Tuning a minibinder against a peptidase

The starting design is a 93-residue, three-helix minibinder that lies across helices and loops of its target, a peptidase.

Target sequence: MTYAVAFRLERGLVFAADTRTNAGVDNIAQYKKLQLWRQPGERVFVLLSAGNLAATQAVVSLINEHLSQETDDEVTTLFTAPNMYRAARVVGDAVREARSIDGAALEASKLGFNTNFIFGGQIKGERPRLFQIYPEGNFIEATDDTPFFQIGEHKYGKPILDRVARSDMRLGEAAKLMLLSFDSTLRSNLSVGMPIDLVIYERDTFDVTREKRISADDEYFRNLSNAWSDALRQAFSKIEEFDV

Starting binder: SEEEERLIQLRLEVFGPMMNLLQAMLMAVIVDSDGDEDAELRQARLNEAIDAFAGYVKQMNRAKTAEEFNAADDGLNSFASGFSRRVYEEAHQ

Predicted complex (target, then binder):
């Protein structure tokens, strides 16, 4: 299982995903659930994936395959899309194509073609944009009223993010909030695990220079987690038991 | 009694949402704190959230009617929303 979250802010985009996956049987392995495409100075895209690993890998492979077929002017790719809506369509079309190729086989094996994606980025000439892409290949776009998306195991983070997240947050503040939502989810869900892949994209820079893999022993993350634990301990020392 | 059973059910229904409100308030304080430069302000904000939350839990435990319980629940939700917004605004002055 996965927990992945992305923010669309006035100042840019922030993306994070855990790296744990279950490859079917009792194996638990690490897999990079964050994919990055860039043409420096022109466009940047980030894709977060959740669900069946074979299905999500197939989608990424199709996107990359179409990039390598540059001679067909009729084929829109991430690098030829005229705007972010059309880039999101490229991802959705790849989802539908992967589903048509592999869907029946995955359903027959009880794995299911069960994918979700968060896709975002910026193309020169327009603002940064963020989309959630569903297993059917259709998608919705983030707004100032709903400035983030979560996929995977998001029960424990969503109520907190709904109250704290704002589109006018600084990029560093959004990253802190995101890491705290992972800390809360990690404590509550054994199928989500470290390290965390984090990308911070600053608006109008058209490249990603802040990409980090945050381990469990990262000093900043540990200090943040400890501050959170201390606050909770203080609360529990003052709150009387609920009479049930 | 029937009212007593209703109050127990209300407490069970709100426990999860209440804990989420507490966590959101504490998280807002921590997110909007830039390092240790204002540790006293950060602690004061934590104390404010904790003391208010503890007060609403006490009201809920002492409620004798569903109306009293729901008023405390409404108060907590109103406080939590305003608190998180105020912490953000103060950090960005």
């Amino acid at each position: 299982m996965t927990y992945a979250v992305a923010f669309r802010l006035e100042r840019g985009l922030v993306f994070a995903a855990d790296t744990r996956t279950n490859a079917g049987v009792d194996n638990i392995a690490q897999y990079k659930k964050l994919q990055l495409w860039r043409q420096p100075g022109e466009r940047v895209f980030v894709l977060l994936s959740a669900g069946n690993l074979a299905a999500t890998q197939a989608v990424v492979s199709l996107i990359n395959e179409h990039l390598s077929q540059e001679t067909d002017d009729e084929v829109t790719t991430l690098f030829t899309a005229p705007n972010m809506y059309r880039a999101a369509r490229v991802v959705g079309d790849a989802v539908r194509e992967a589903r048509s190729i592999d869907g029946a086989a995955l359903e027959a094996s009880k794995l299911g073609f069960n994918t979700n994606f968060i896709f975002g980025g910026q193309i020169k000439g327009e603002r940064p944009r963020l989309f959630q892409i569903y297993p059917e290949g259709n998608f919705i776009e983030a707004t100032d009223d709903t400035p983030f998306f979560q996929i995977g195991e998001h029960k424990y983070g969503k109520p907190i993010l709904d109250r704290v997240a704002r589109s006018d947050m600084r990029l560093g503040e959004a990253a802190k909030l995101m890491l705290l939502s992972f800390d809360s989810t990690l404590r509550s869900n054994l199928s989500v695990g470290m390290p965390i892949d984090l990308v911070i994209y600053e608006r109008d820079t058209f490249d990603v220079t802040r990409e980090k893999r945050i381990s469990a022993d990262d000093e900043y993350f540990r200090n943040l987690s400890n501050a959170w634990s201390d606050a909770l301990r203080q609360a529990f020392s003052k709150i009387e038991e609920f009479d049930v | 009694s029937e009212e007593e059973e209703r109050l127990i059910q209300l407490r069970l229904e709100v426990f999860g949402p209440m804990m989420n409100l507490l966590q959101a308030m504490l998280m807002a304080v921590i997110v909007d704190s830039d390092g240790d430069e204002d540790a006293e302000l950060r602690q004061a904000r934590l104390n404010e959230a904790i003391d208010a939350f503890a007060g609403y839990v006490k009201q809920m435990n002492r409620a004798k009617t569903a109306e009293e319980f729901n008023a405390a629940d409404d108060g907590l939700n109103s406080f939590a929303s305003g608190f998180s917004r105020r912490v953000y605004e103060e950090a960005h002055q």

Binder helix 1 rests Leu26, Met27 and Ile30 on a hydrophobic patch around target Trp228, while its earlier turns meet Phe242 in the target's tail. Helix 2 follows the target from Ala231 into that tail, and helix 3 reaches the loop around target Arg166. All structures and binding outcomes here are computed estimates, not measurements. Each trial makes one or two swaps in the parent sequence, the best binder up to that point.

1. Q: What does L22F/F53I do? A: Predicted affinity is much lower. Binder Leu22 in helix 1 and Phe53 in helix 2 both lean on target Ile239, and Leu22 also meets target Ala235. Moving the aromatic ring between helices may spoil this fit, but the variant cannot be placed reliably, so its contacts are unknown.

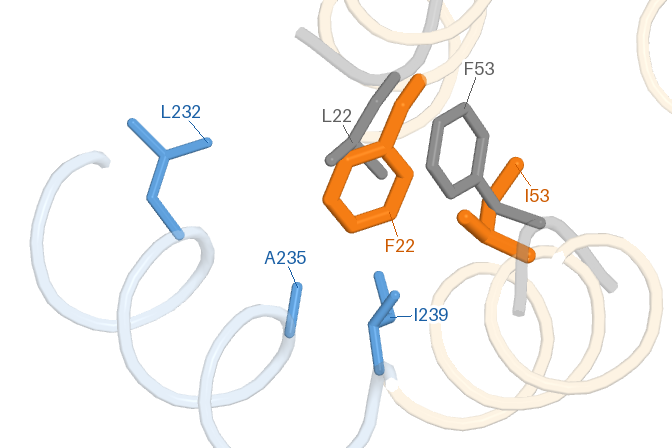
L22F/F53I near target Leu232, Ala235 and Ile239, with old side chains gray, new ones orange and target residues blue. These views use one predicted model apiece and draw its polar contacts as dashes; only those that persist from model to model count as bonds in the text.

2. Q: How does F53R/Y88R fare? A: It ranks far worse. Binder Phe53 covers target Ile239, while Tyr88 in helix 3 lies along target Arg166, Asp168 and Met169, hydrogen bonding to Asp168. No dependable binding geometry emerges for the variant. Positive charge may suit neither the hydrophobic site nor the neighborhood of Arg166.

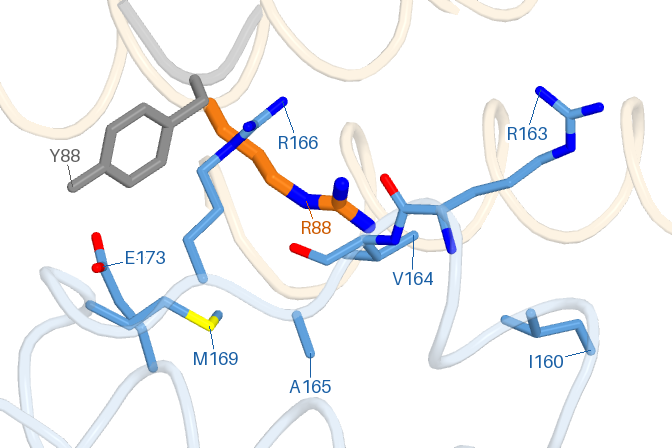
Y88R, overlaid on the parent's pose, with target residues including Arg163, Arg166, Met169 and Glu173.

3. Q: What follows from I8F/L22F? A: A much weaker binder is expected. Both new helix 1 rings keep the old partners: target Val244 for position 8, and Ala235 and Ile239 for position 22. However, binder Val14, Met19 and Gln23 lose contacts with target Phe242, Phe236 and Ile160, respectively, suggesting that added bulk shifts the helix. L22F is shared with trial 1, making it a suspect, though neither trial isolates it.

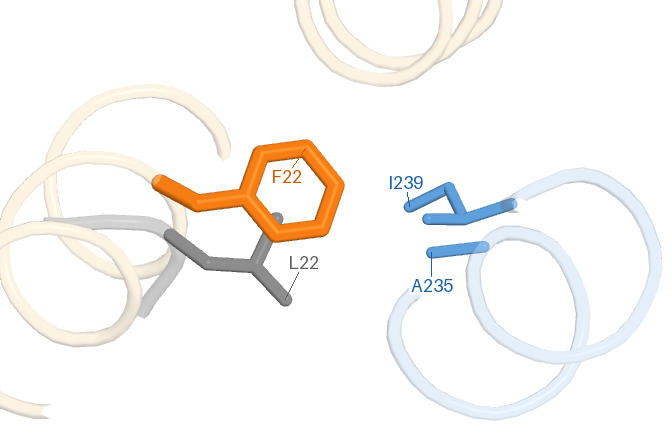
L22F beside target Ala235 and Ile239.

4. Q: What happens with I50D/H92Q? A: The pair is expected to reduce affinity sharply. In helix 2, Ile50 gives target Gln234, Ala235 and Lys238 a nonpolar surface. Aspartate stays close, hydrogen bonding to Gln234 and forming a salt bridge with Lys238. In helix 3, Gln92 loses histidine's hydrogen bond to target Glu173, and elsewhere binder Asp34 loses its salt bridge to target Lys176. The new polar contacts apparently cannot repay these losses and the reduced hydrophobic cover.

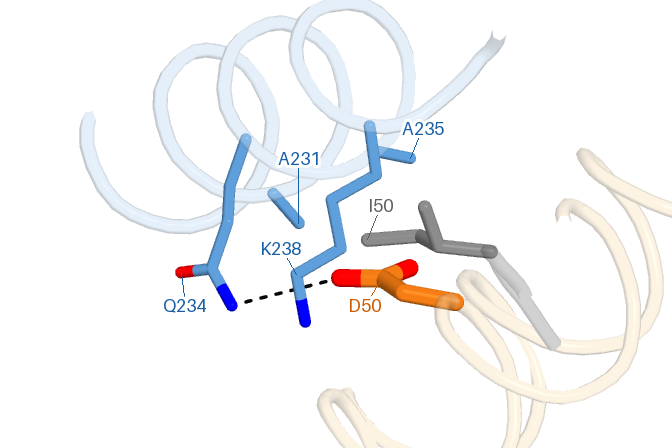
I50D with target Ala231, Gln234, Ala235 and Lys238.

5. Q: How does I30L compare? A: Predicted affinity is higher, and the swap enters the parent sequence. Near the end of helix 1, leucine keeps isoleucine's contacts with target Leu180 and Trp228, reaches Ala227, and gains a hydrogen bond from its backbone to target Lys176. The two side chains are the same size, so the benefit probably comes from shape: leucine branches farther from the backbone and generally suits helices better.

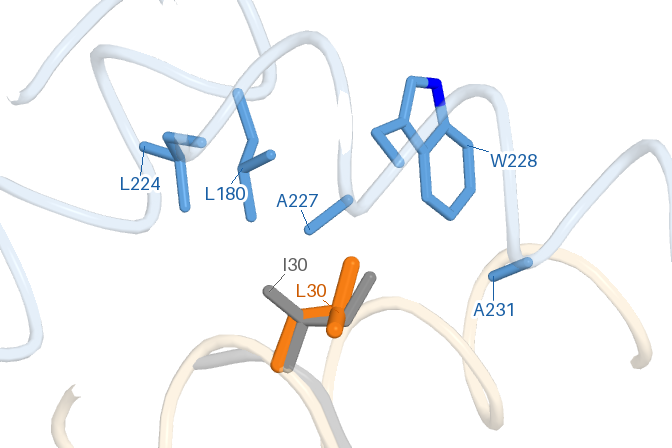
I30L among target Leu180, Leu224, Ala227, Trp228 and Ala231.

6. Q: What is the effect of I8R? A: The ranking is essentially unchanged, so the parent sequence stays. In this background, neither residue at this early helix 1 position holds a lasting target contact, which may explain why charge is tolerated. Binder Arg11 loses touch with target Val244 at no evident cost.

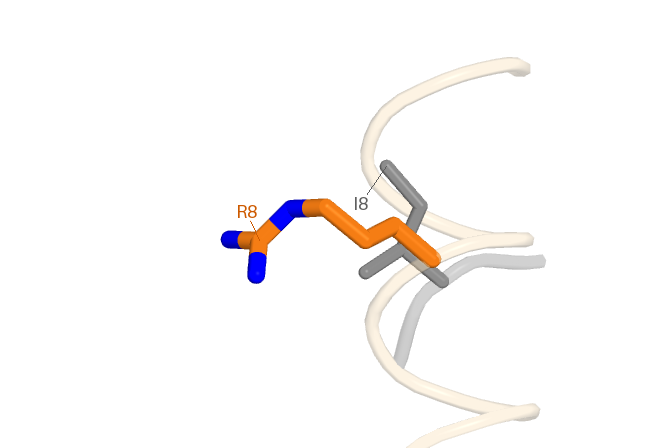
I8R, with no target residue near enough to draw.

7. Q: Where does M27L/Y88T rank? A: It ranks worse. Binder Met27 stretches among target Ile160, Leu177, Leu180 and Trp228. Leucine keeps Ile160 and Trp228 and adds Val164, but misses both target leucines. In helix 3, Thr88 only grazes target Arg166, where tyrosine rested. Shorter reach at either site could be responsible, and a new hydrogen bond from binder Asn20 to target Arg163 does not rescue the pair.

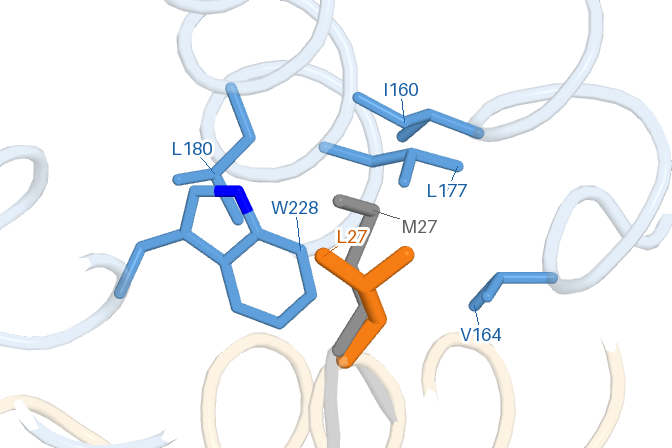
M27L among target Ile160, Val164, Leu177, Leu180 and Trp228.

8. Q: What comes of A28M/S84I? A: The pair is expected to enhance affinity, and both swaps carry forward. In helix 3, Ser84 has no stable partner, whereas isoleucine lies against target Arg163, plausibly along its hydrocarbon stem. Met28 in helix 1 only brushes target Val164, as alanine does in the parent sequence. Binder Tyr88 also gains packing with target Met169 and a hydrogen bond to its backbone. Neither swap can be credited separately.

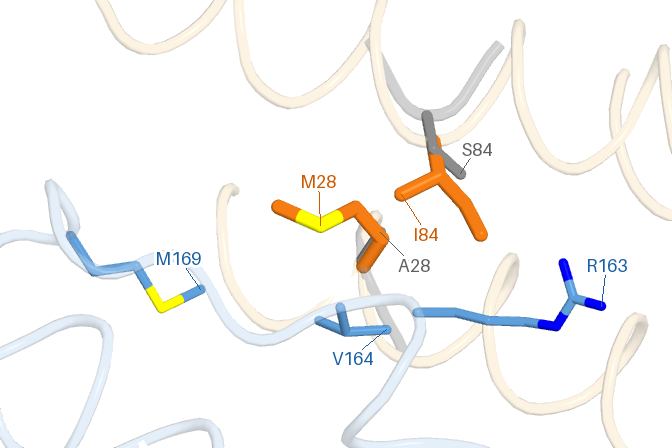
A28M/S84I near target Arg163, Val164 and Met169.

9. Q: How does S78A/Y88W fare? A: Predicted affinity is about the same, and neither helix 3 swap is kept. Position 78 has no consistent target contact either way. Trp88 still covers target Arg166, Asp168 and Met169 but lacks tyrosine's hydrogen bonds. Aromatic packing may matter more than those bonds, although a new hydrogen bond from binder Ser81 to target Arg163 could be compensating.

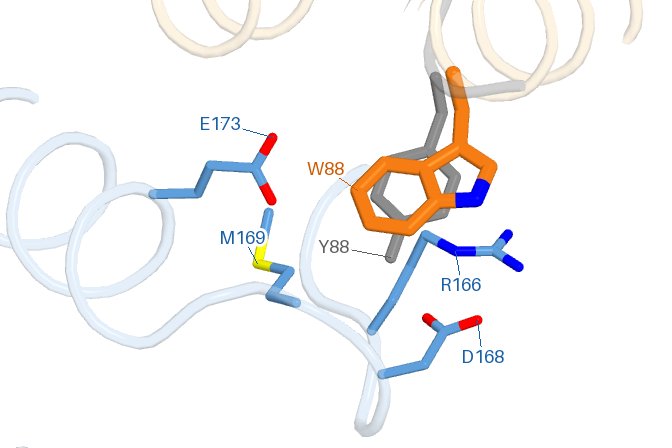
Y88W beside target Arg166, Asp168, Met169 and Glu173.

10. Q: What does D32N do? A: It ranks level with the parent sequence and is not adopted. Asp32, at the end of helix 1, sits near the similarly negative target Glu173. Asparagine removes that pairing and scarcely meets the glutamate. Any relief may be small, or offset as binder Leu30 loses its contacts with target Lys176 and Leu180.

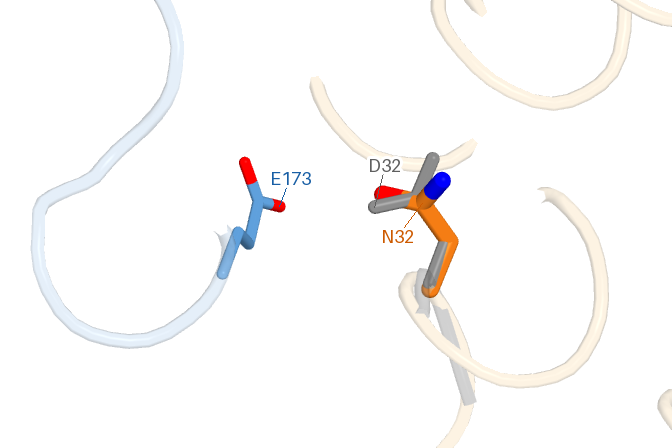
D32N next to target Glu173.

11. Q: What happens with M28F? A: The variant is expected to be a far weaker binder. Phenylalanine presses on target Val164, which methionine only skims, but binder Leu30 parts from target Leu180, and binder Tyr88 loses its hold on target Met169. Despite some gains elsewhere, the rigid ring probably crowds a space that accepts small alanine or flexible methionine.

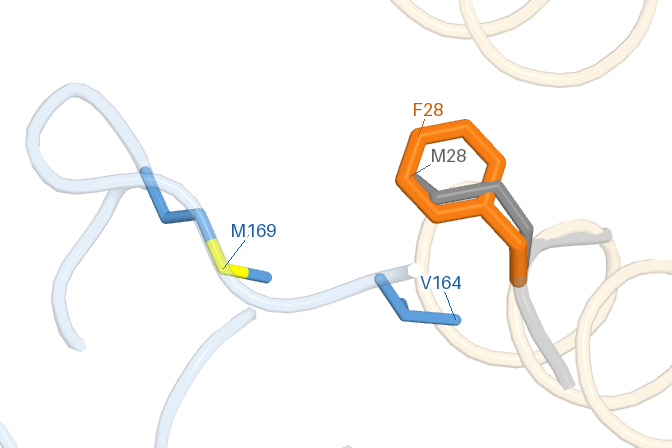
M28F with target Val164 and Met169.

12. Q: How does D32R compare? A: No real change in affinity is predicted, so Asp32 stays. Arginine forms a salt bridge with target Glu173 but approaches the positive target Arg170. Meanwhile, binder Asp34 loses its bridge to target Lys176, and binder His92 its hydrogen bond to Glu173. On this surface of mixed charge, gains and losses seem to cancel.

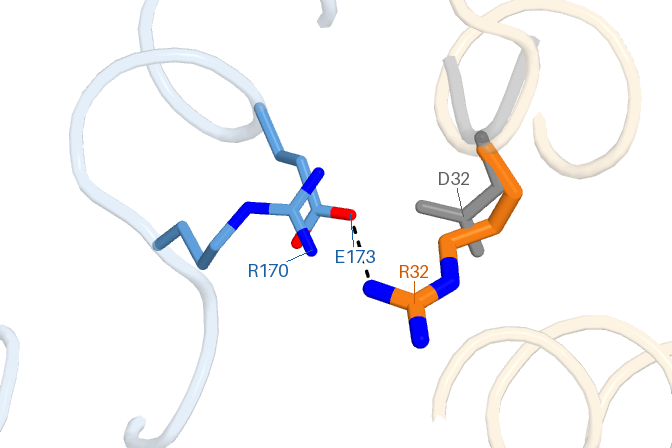
D32R near target Arg170 and Glu173.

13. Q: What follows from V31E/V57W? A: Predicted affinity is far lower. Val31 in helix 1 nestles against target Glu173 and Leu177. Glutamate trades Leu177 for target Met169 and brings negative charge beside Glu173. In helix 2, Trp57 keeps valine's contact with target Ile239 and adds Glu240 and Phe242, but binder Val14 and Met18 lose Phe242. Charge repulsion, disturbed packing around the tail, or both could explain the drop.

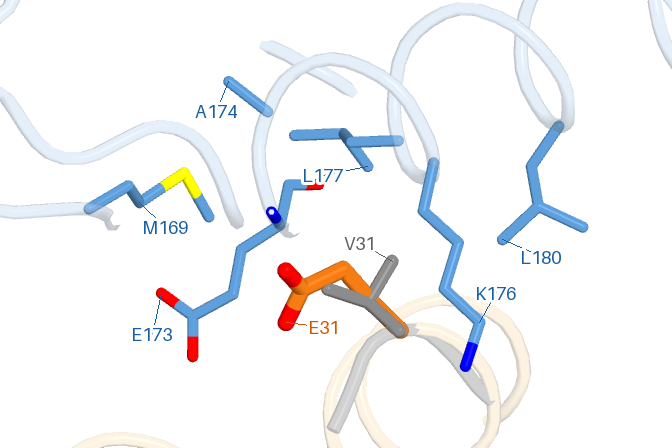
V31E among target residues including Met169, Glu173, Lys176 and Leu177.

14. Q: Where does R11L/I50Y rank? A: It ranks much worse. Binder Arg11 in helix 1 lies against target Phe242 and Val244, and Ile50 fits against target Gln234, Ala235 and Lys238. The variant's placement is too uncertain for contacts to explain the result. Both replacements of Ile50 accompany large losses, hinting at a need for moderate nonpolar bulk, but each comes with a second swap.

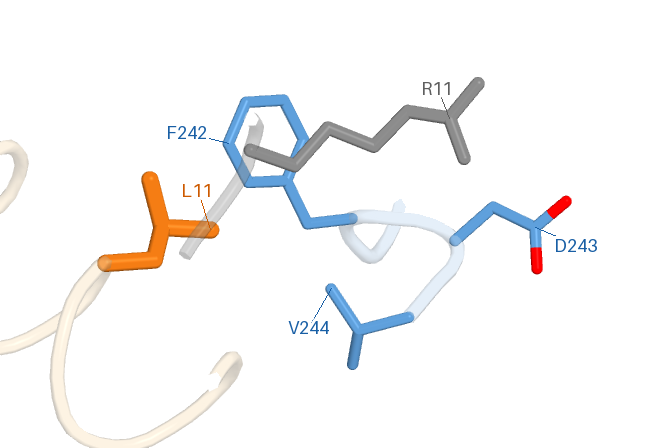
R11L, overlaid on the parent's pose, with target Phe242, Asp243 and Val244.

15. Q: What is the effect of M18I/H92D? A: These swaps are expected to reduce affinity. Ile18 in helix 1 preserves methionine's contact with target Phe242. Binder His92 hydrogen bonds to target Arg170 and Glu173, whereas aspartate holds neither, and binder Tyr88 lets go of target Met169. Repulsion from Glu173 may loosen the end of helix 3, though M18I could also contribute.

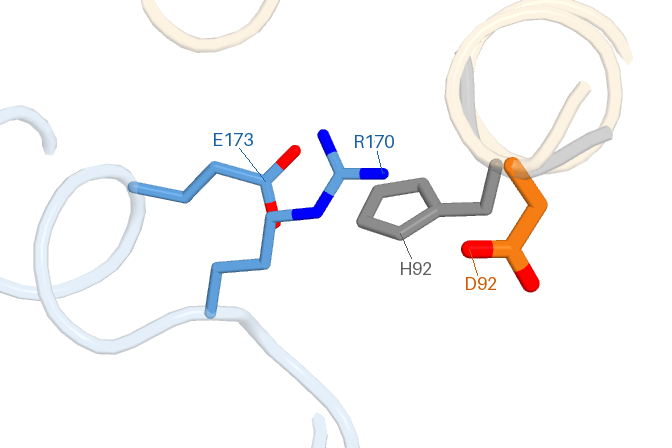
H92D near target Arg170 and Glu173.

The best design overall comes from trial 8 and carries I30L/A28M/S84I. It ranks far better than the start, and its interface is predicted with confidence.

Final binder: SEEEERLIQLRLEVFGPMMNLLQAMLMMVLVDSDGDEDAELRQARLNEAIDAFAGYVKQMNRAKTAEEFNAADDGLNSFASGFIRRVYEEAHQ

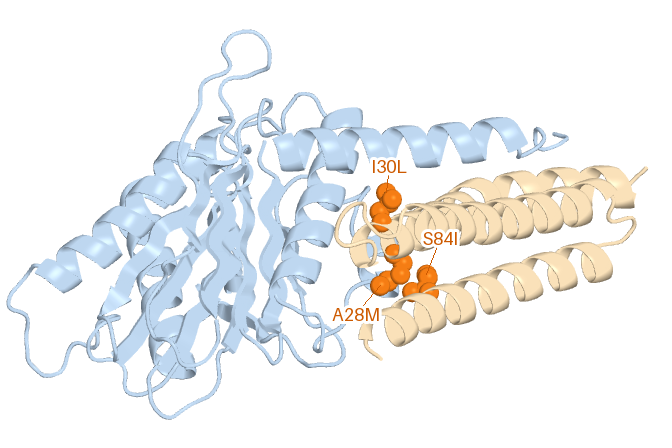
The final complex, with the target pale blue, the binder pale orange and side chains that differ from the start as orange spheres.

The predictions favor a hydrophobic helix 1 face against the target's Leu177, Leu180 and Trp228. The clearest preference is leucine at binder position 30, supported by Leu26, a long Met27 and a nonpolar Val31. Flexible Met28 together with Ile84, facing target Val164 and Arg163, is also favored. Paired swaps suggest keeping binder Leu22, Ile50, Phe53 and Val57 along target Ala235 to Ile239, an aromatic at 88 over the loop, and a hydrogen-bonding histidine at 92.

The predictions argue against phenylalanine at binder position 28 and, less directly, against aromatic bulk at 22, 50 or 57 and acids at 31, 50 or 92. The charge changes tried at 8 and 32 bring no predicted gain. A new contact is most promising when it leaves the surrounding ones intact.